An antibody Fv against a polyketide cyclase/dehydrase/lipid transport protein

An arginine stands out on the strands that form this binding site, sharing the surface with acidic side chains, serines and a few hydrophobic patches. The target is a polyketide cyclase/dehydrase/lipid transport protein from Actinomycetes, and the binder is an antibody Fv. All structures and binding effects here come from computation, not measurement.

Target sequence: MRSVVVCGPRGDEDVWDRYVRPARWPEWSPQIRSVDYPAETLAASTSGIVHGPAGLRVEFEVLDVVEQAAVRSWSWSVSAAGLRMHLRHTVEAAGTGTKTGLTVSGFAPAVLGYLPIARLALHRLVS

Starting design: VH: QVQLTESGPGLVAPSQSLSITCTVSGFSLTDFSVHWVRQPPGKGLEWLVVINSNGKAYYNSALKSRLSISKDNSKSQVFLKMNSLQTDDTAMYYCARMAFEGYWGQGTTLTVSS VL: DIELTQSPATLSVTPGDSVSLSCRASQSVTFQLHWYQQKSHESPRLLIKYISTLLSGIPSRFSGSGSGTDFTLSINSVETEDFGMYFCQQRAQLPFTFGGGTKLEIK

Computed backbone of the complex, before any changes:
């Protein structure tokens, strides 16, 4: 299990909106080209497909979305070529900006390879 | 190997309560949602409820007043309770992990009869 | 709730025939249409997810197509083990719902 924390100046309501609208994920996440998802915003127990570069296809299930709390969070399970990861995202206010967290668990080489990409994406998310 | 196994009482009288257990192996209940689905004899499938990784539940609104779901992550068990049983609740009851591979248990029969 | 209507209710064929089973949704389910096979006295078995993605171990004679509200499961050259019930399922929104099923039976 590995964790990343990134802070930035973007307001926490806008950061949360960027998270819970999968159509917006390509705007800040460099590894995401498009997302197939049946709704405008994330809902628990729903699923979708992330399309990445070179035809990479990642299936996912949204596990939880907690919006009514001081620290908002959502989590999901992902599968690509049989490799699994579980991801938990947090968003909380930090002054007028945002503190974001990501916890990743799963197949260790995949987790370690993802962390640099995740750190870049989170920096873009909160900028 | 992923497995789900339902166990329940088999025969229950009308107006009583049903309690069914789903025991899972090969995955953690903290990583997946588990669903309950029923199938009356010779009929189609009816989705009942889902419990997600953190224990929150979303119920079929037609049955919400009579259903409750809970789980014990350390025992790898999901528990379904249904109150005020009637004869039309007679069905096969399945638990399922629908994400990715779509694993289903073998089902357990409930007969509601006096 | 999203209603799924399957047709025909029963399809009687000879092994070797090719068949198509229809599933129509009351509103768009986007890509969230899945197909199950259920043989007598067995639990449902997921065959196809996301319209057209075959599960591991499913024979290539099975295929899925469609979009939005109109979907098709095709079996190219039916084999004797293929007889049974077929259900479509939507996972676009809760409650998840199933079609009424198509029975594939020997002529």
């Amino acid at each position: 299990m590995r964790s990343v924390v990134v802070c930035g100046p973007r307001g926490d309501e806008d950061v949360w909106d960027r998270y819970v609208r999968p159509a917006r994920w390509p705007e800040w996440s460099p590894q995401i080209r498009s997302v197939d998802y049946p709704a405008e915003t994330l809902a628990a127990s729903t699923s979708g497909i992330v399309h990445g570069p070179a035809g990479l296809r990642v299936e996912f299930e949204v596990l939880d979305v907690v919006e009514q709390a001081a620290v908002r969070s959502w989590s999901w399970s992902v599968s690509a070529a049989g490799l699994r990861m579980h991801l938990r995202h947090t968003v909380e206010a930090a002054g007028t900006g945002t503190k974001t967290g990501l916890t990743v668990s799963g197949f260790a080489p995949a987790v370690l390879g993802y962390l640099p990409i995740a750190r870049l994406a989170l920096h873009r998310l909160v900028s | 190997q992923v497995q789900l196994t339902e166990s329940g009482p088999g025969l229950v009288a009308p107006s009583q309560s049903l309690s069914i257990t789903c025991t899972v192996s090969g995955f953690s209940l903290t990583d997946f949602s588990v669903h309950w689905v029923r199938q009356p004899p010779g009929k189609g499938l009816e989705w009942l409820v889902v419990i997600n990784s953190n224990g929150k539940a979303y119920y079929n609104s037609a049955l919400k007043s009579r259903l409750s779901i809970s789980k014990d992550n350390s025992k790898s068990q999901v528990f379904l309770k249904m109150n005020s049983l009637q004869t039309d609740d007679t069905a096969m009851y399945y638990c399922a992990r629908m994400a990715f591979e779509g694993y289903w248990g073998q089902g357990t029969t409930l007969t509601v009869s006096s | 709730d999203i209603e799924l209507t399957q047709s025909p209710a029963t399809l009687s064929v000879t092994p070797g025939d090719s068949v198509s089973l229809s599933c129509r949704a009351s509103q768009s389910v986007t890509f969230q249409l899945h197909w199950y096979q259920q043989k007598s006295h067995e639990s449902p078995r997921l065959l196809i997810k996301y319209i057209s993605t075959l599960l591991s171990g499913i024979p290539s004679r099975f295929s899925g197509s469609g979009s939005g509200t109109d979907f098709t499961l095709s079996i190219n050259s039916v084999e004797t083990e293929d007889f049974g019930m077929y259900f479509c399922q939507q996972r676009a929104q809760l409650p998840f719902t199933f079609g009424g099923g198509t029975k594939l039976e020997i002529k």

Numbering runs sequentially along each chain, not by an antibody scheme. Binder residues are marked heavy or light, and the arginine is the target's R84. Each candidate is made from, and compared with, the working design, meaning the best so far.

Heavy E101 forms a salt bridge with target R84, while light Y50 hydrogen-bonds to target S47 and lies against I49 and E59. Is heavy E101Y/light Y50N a tighter or a looser binder than the working design?

Prediction: Looser, with no reliable placement on the target. Losing the charge pair, the light-chain ring or both could be responsible.

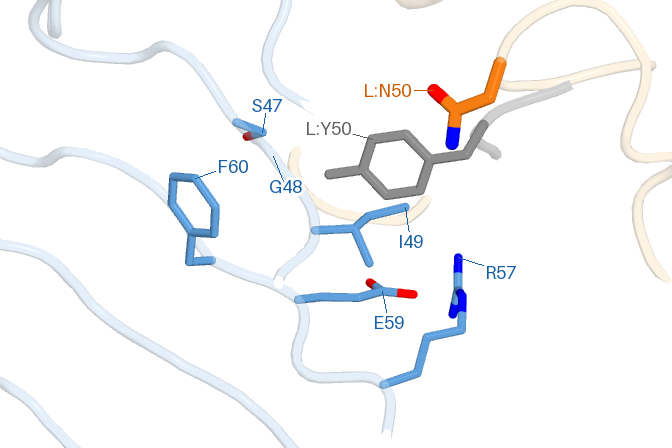
Light Y50N near target S47, I49 and E59, with the old side chain gray, the new one orange and target residues blue. In every panel, a dashed line is a polar contact in that particular model; the text follows the consensus of the predictions, so the two can differ.

Heavy F100, in CDR-H3, rests on target E59, F60, S77, V78, S79 and R84, and light A92 just grazes target P38. Is heavy F100Y/light A92W harmful or helpful to the complex?

Prediction: Very harmful, and the binding geometry is left uncertain. Both replacements add bulk, so crowding at either place is plausible.

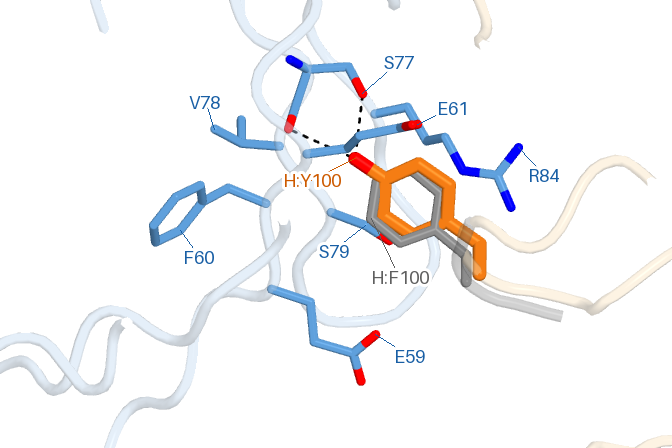
Heavy F100Y among target E59, F60, S77, V78, S79 and R84.

Heavy S33 hydrogen-bonds to target S45, and heavy S53 touches target L63. Is heavy S33E/S53H a stronger or weaker binder than the working design?

Prediction: Much weaker, with no dependable pose. The glutamate may be repelled by target E61, or the histidine may be too large beside L63.

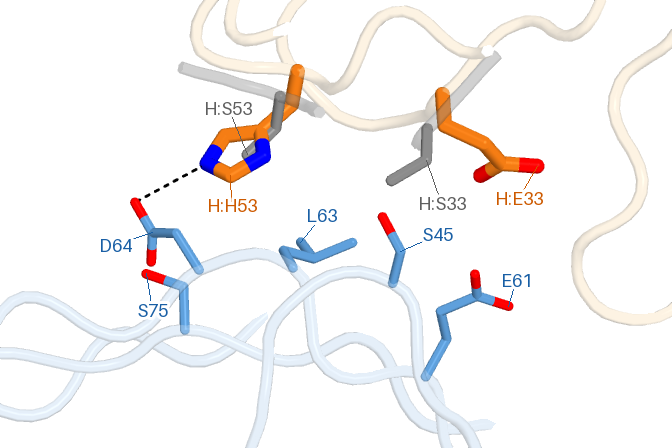
Heavy S33E/S53H near target S45, E61, L63 and D64.

Heavy V50 sits against target S45, and the framework residue light K49 forms a salt bridge with target E59. What does heavy V50Q/light K49N do to the strength of the complex?

Prediction: It weakens it greatly, leaving the pose unresolved. The candidate gives up both a compact nonpolar contact and a charge pair, and their costs cannot be separated.

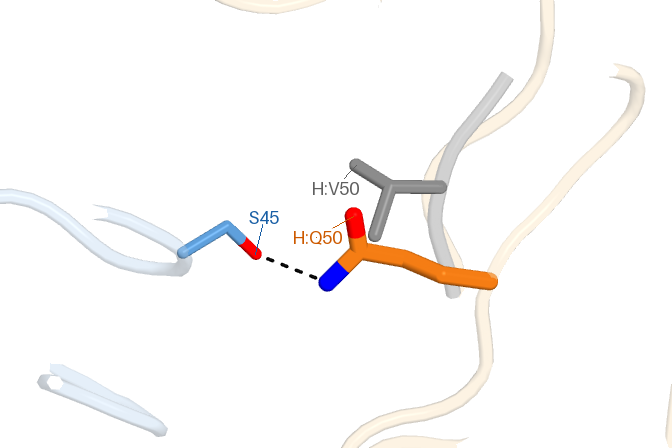
Heavy V50Q beside target S45.

Light F31, in CDR-L1, covers target D36, Y37, P38, G48 and I49. Would light F31A bind less well than the working design?

Prediction: Yes, less well, and no convincing pose emerges. A methyl group probably cannot cover the broad patch that the ring does.

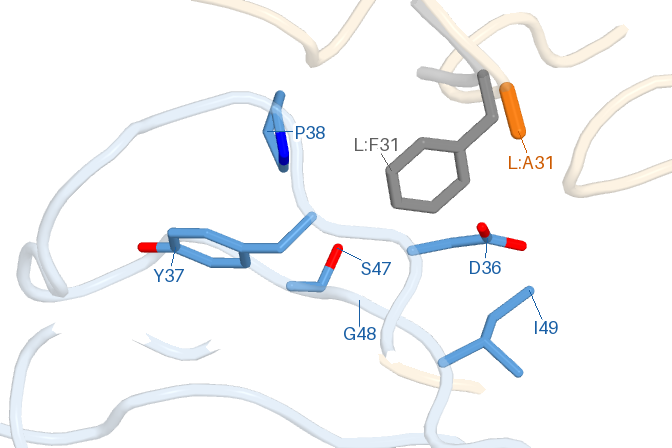
Light F31A near target D36, Y37, P38, G48 and I49.

Heavy V50 is still the valine touching target S45. How does heavy V50R compare with the working design in affinity?

Prediction: It falls far short and has no trustworthy placement. Together with the glutamine candidate, this suggests that the position has little room for a long polar side chain.

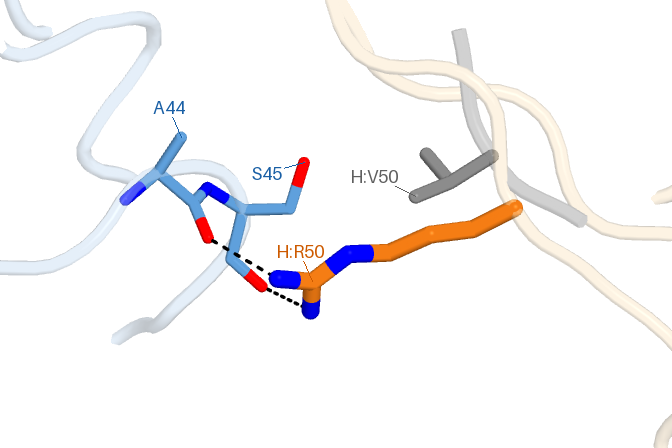
Heavy V50R beside target A44 and S45.

Heavy V34 has no consistent contact with the target, and light T30 only brushes target P38. Does heavy V34I/light T30K bind more tightly or more loosely?

Prediction: Much more tightly, and this becomes the working design. Light K30 leans on target P38, while heavy I34 still makes no lasting contact. The isoleucine might help support CDR-H1 from within, but this pair alone cannot show which replacement matters.

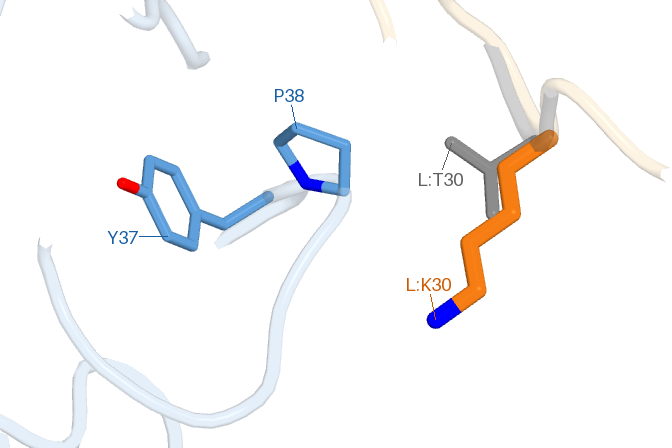
Light T30K beside target Y37 and P38.

Heavy F100 lies across the target strands between E59 and R84, with heavy E101 paired to that arginine. Does heavy F100H/E101Q help or harm the complex?

Prediction: It does great harm, and the pose becomes unreliable. A smaller, more polar ring and a lost negative charge could each undermine the hold of CDR-H3.

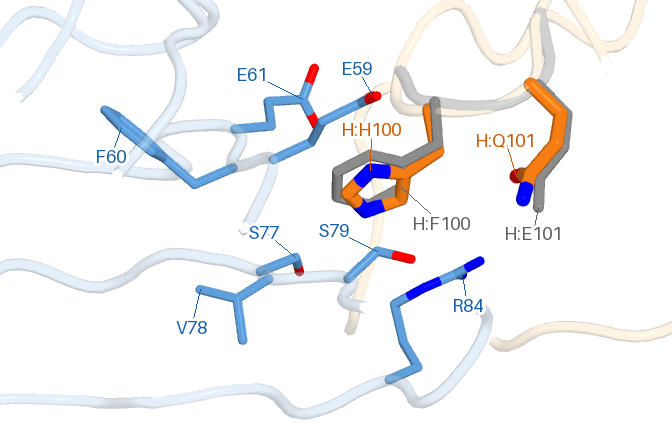
Heavy F100H/E101Q laid onto the earlier design's pose, near target E59, F60, S77 and R84.

Heavy S33, in CDR-H1, offers its short hydroxyl side chain to target S45. Is heavy S33N stronger or weaker than the working design?

Prediction: Much stronger, and it is carried forward. Heavy N33 hydrogen-bonds to target E61 and the backbone of V62, and nestles against E61 and L63. Heavy N52 picks up a bond to target S45 and contact with L63, while the heavy N54 backbone bonds to target D64. The amide probably reaches partners that serine cannot, without bringing glutamate's charge to an acidic area.

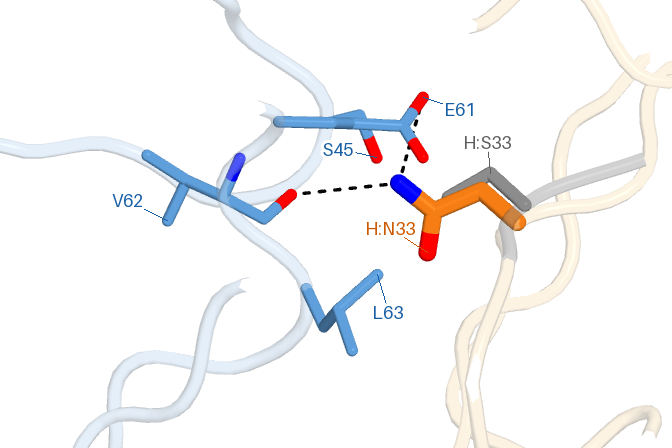
Heavy S33N among target S45, E61, V62 and L63.

Light Y50 bonds to target S47 and lies over I49 and E59, while light A92 scarcely reaches target P38. What effect does light Y50V/A92Y have on the complex?

Prediction: It weakens it greatly. Light V50 barely reaches target I49, although light Y92 meets target P38 and bonds to its backbone, and light F96 gains contact with target S45. Heavy N33 trades target E61 and V62 for bonds to S45 and the L63 backbone. The lost ring may outweigh these additions, or the new tyrosine may itself disturb the fit.

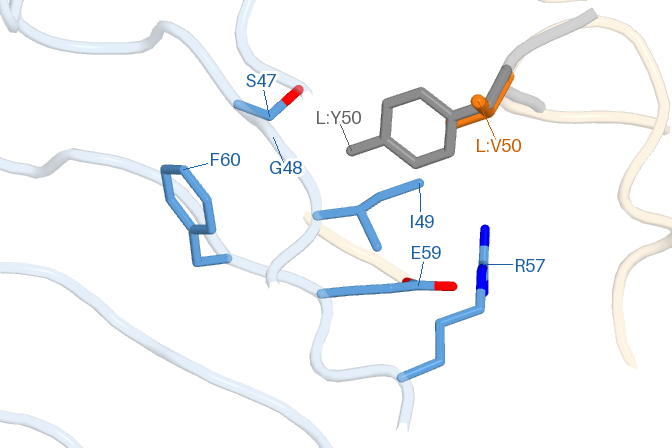
Light Y50V near target S47, I49 and E59.

Heavy S53 touches target L63 and now bonds to D64, and light Y50 retains its bond to S47 and its contacts with I49 and E59. Would heavy S53N/light Y50F bind less well than the working design?

Prediction: No, about as well, so the working design stays. Light F50 lies against target S47, I49 and E59 without the hydrogen bond. Heavy N53 keeps target L63 and bonds to S75, while heavy N52 switches from target S45 to D64 and heavy N54 loses its backbone bond to D64. Unless the replacements offset each other, the ring at light 50 seems to matter more than its hydroxyl.

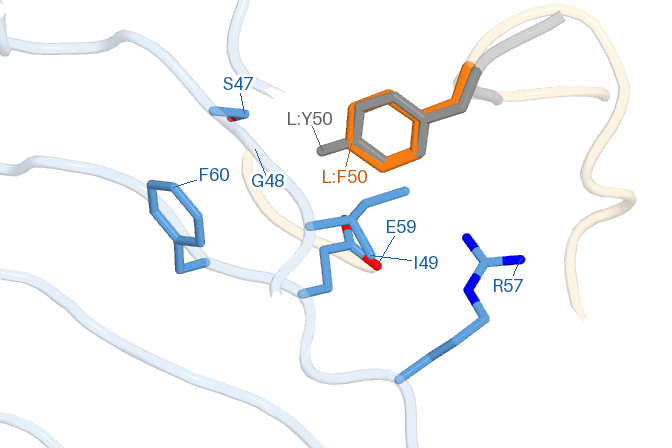
Light Y50F near target S47, I49 and E59.

Heavy N33 engages target E61, V62 and L63, and light F31 occupies the patch around target P38. How does the affinity of heavy N33D/light F31W compare with that of the working design?

Prediction: It falls far below, with no credible pose. Aspartate loses the amide's hydrogen-bond donor and puts negative charge near target E61, echoing the earlier glutamate. The larger tryptophan could equally be at fault.

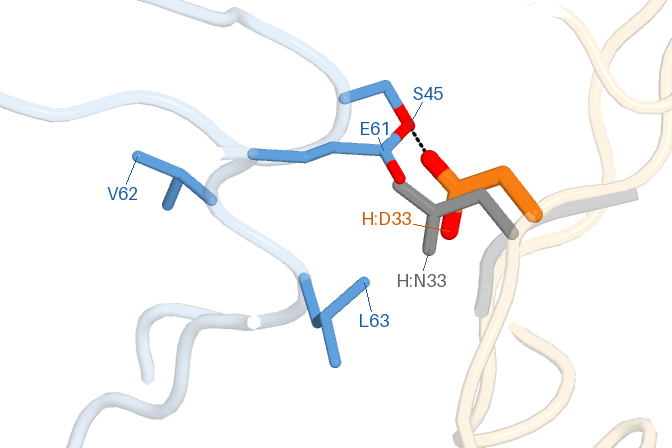
Heavy N33D among target S45, E61, V62 and L63.

Heavy F100 still spans target E59, F60, S77, V78, S79 and R84. Is heavy F100W a tighter or a looser binder?

Prediction: Far looser. Heavy W100 touches the same residues, and heavy N52 loses its bond to target S45, so the contacts do little to explain the drop. Since the tyrosine and histidine candidates also fare badly, the site may suit phenylalanine's particular size and nonpolar ring.

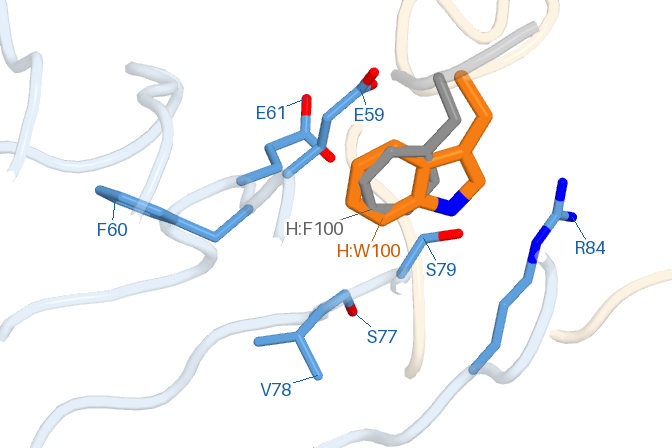
Heavy F100W among target E59, F60, S77, V78, S79 and R84.

Light K30 rests on target P38 and, in the working design, bonds to its backbone. Is light K30G harmful or helpful?

Prediction: Neither; it is roughly neutral, and the lysine stays. Light G30 has no regular target contact, so the lysine's contacts seem dispensable. The earlier gain may instead come from heavy V34I or from removing the light-chain threonine.

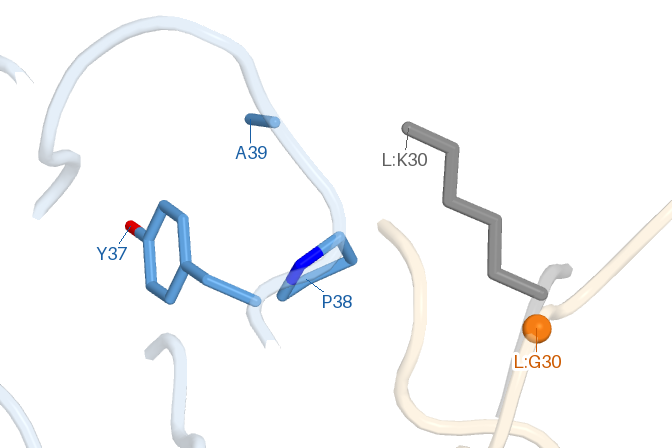
Light K30G beside target Y37, P38 and A39.

Heavy D31 bonds through its backbone to target S77 and touches H86. Is heavy D31E stronger or weaker than the working design?

Prediction: Neither, about on par, and it is not kept. Heavy E31 preserves both contacts, though heavy N52 slips off target L63. A backbone bond presumably depends little on side-chain length.

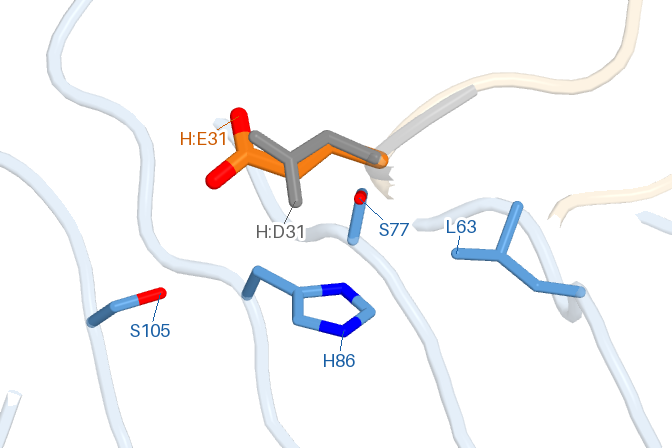
Heavy D31E near target S77 and H86.

Heavy N52 bonds to target S45 and the L63 backbone and also touches L63, while heavy A57 has no persistent target contact. What does heavy N52D/A57G do to the strength of the complex?

Prediction: It strengthens it, and both replacements are kept. Heavy D52 lies against target D64, and heavy G57 stays out of contact. Heavy N33 moves from target E61 and V62 to bond with S45 and the L63 backbone, and light Y50 gains a bond to target E59. The contacts leave the gain unexplained: neighboring aspartates would normally repel, and the same heavy N33 shift occurs in light Y50V/A92Y. Glycine may let CDR-H2 relax, but neither replacement is tested alone.

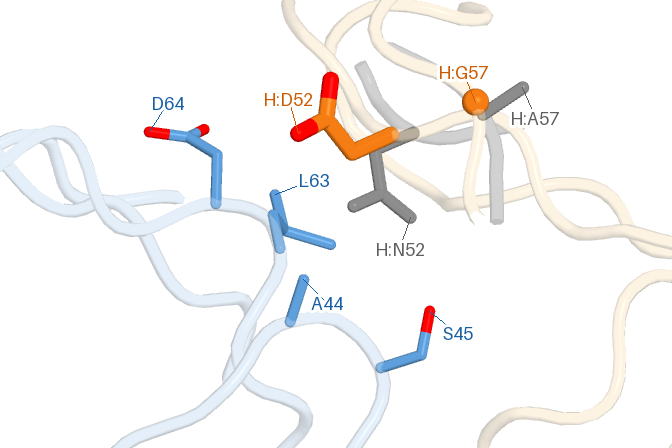
Heavy N52D/A57G near target A44, S45, L63 and D64.

The best design overall carries heavy S33N/V34I/N52D/A57G and light T30K. It is predicted to bind far better than the start, with a confidently modelled interface.

Final design: VH: QVQLTESGPGLVAPSQSLSITCTVSGFSLTDFNIHWVRQPPGKGLEWLVVIDSNGKGYYNSALKSRLSISKDNSKSQVFLKMNSLQTDDTAMYYCARMAFEGYWGQGTTLTVSS VL: DIELTQSPATLSVTPGDSVSLSCRASQSVKFQLHWYQQKSHESPRLLIKYISTLLSGIPSRFSGSGSGTDFTLSINSVETEDFGMYFCQQRAQLPFTFGGGTKLEIK

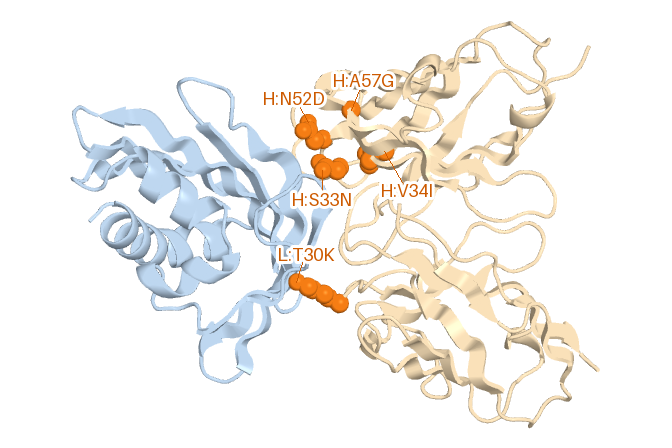
The whole final complex, with the target pale blue, the binder pale orange and side chains that differ from the start as orange spheres.

What does this target want from a binder? The predictions favor aromatic contacts: phenylalanine at heavy 100 between target E59 and R84, phenylalanine at light 31 by target P38, and tyrosine or phenylalanine at light 50 over target I49. They favor a compact valine at heavy 50 and a neutral amide at heavy 33, near target S45 and L63. Heavy S33N is the only gain isolated to one replacement, so heavy I34 and the heavy D52/G57 pair are best kept with their individual roles unproven.

The salt bridges from heavy E101 to target R84 and from light K49 to target E59 also look worth preserving, though each is only removed alongside another replacement. Light 30 and heavy 31 appear more forgiving. The predictions argue against other rings at heavy 100, long polar side chains at heavy 50 and alanine at light 31. On the weaker evidence of paired replacements, they also disfavor acids at heavy 33, small side chains at light 50 and large rings at light 92.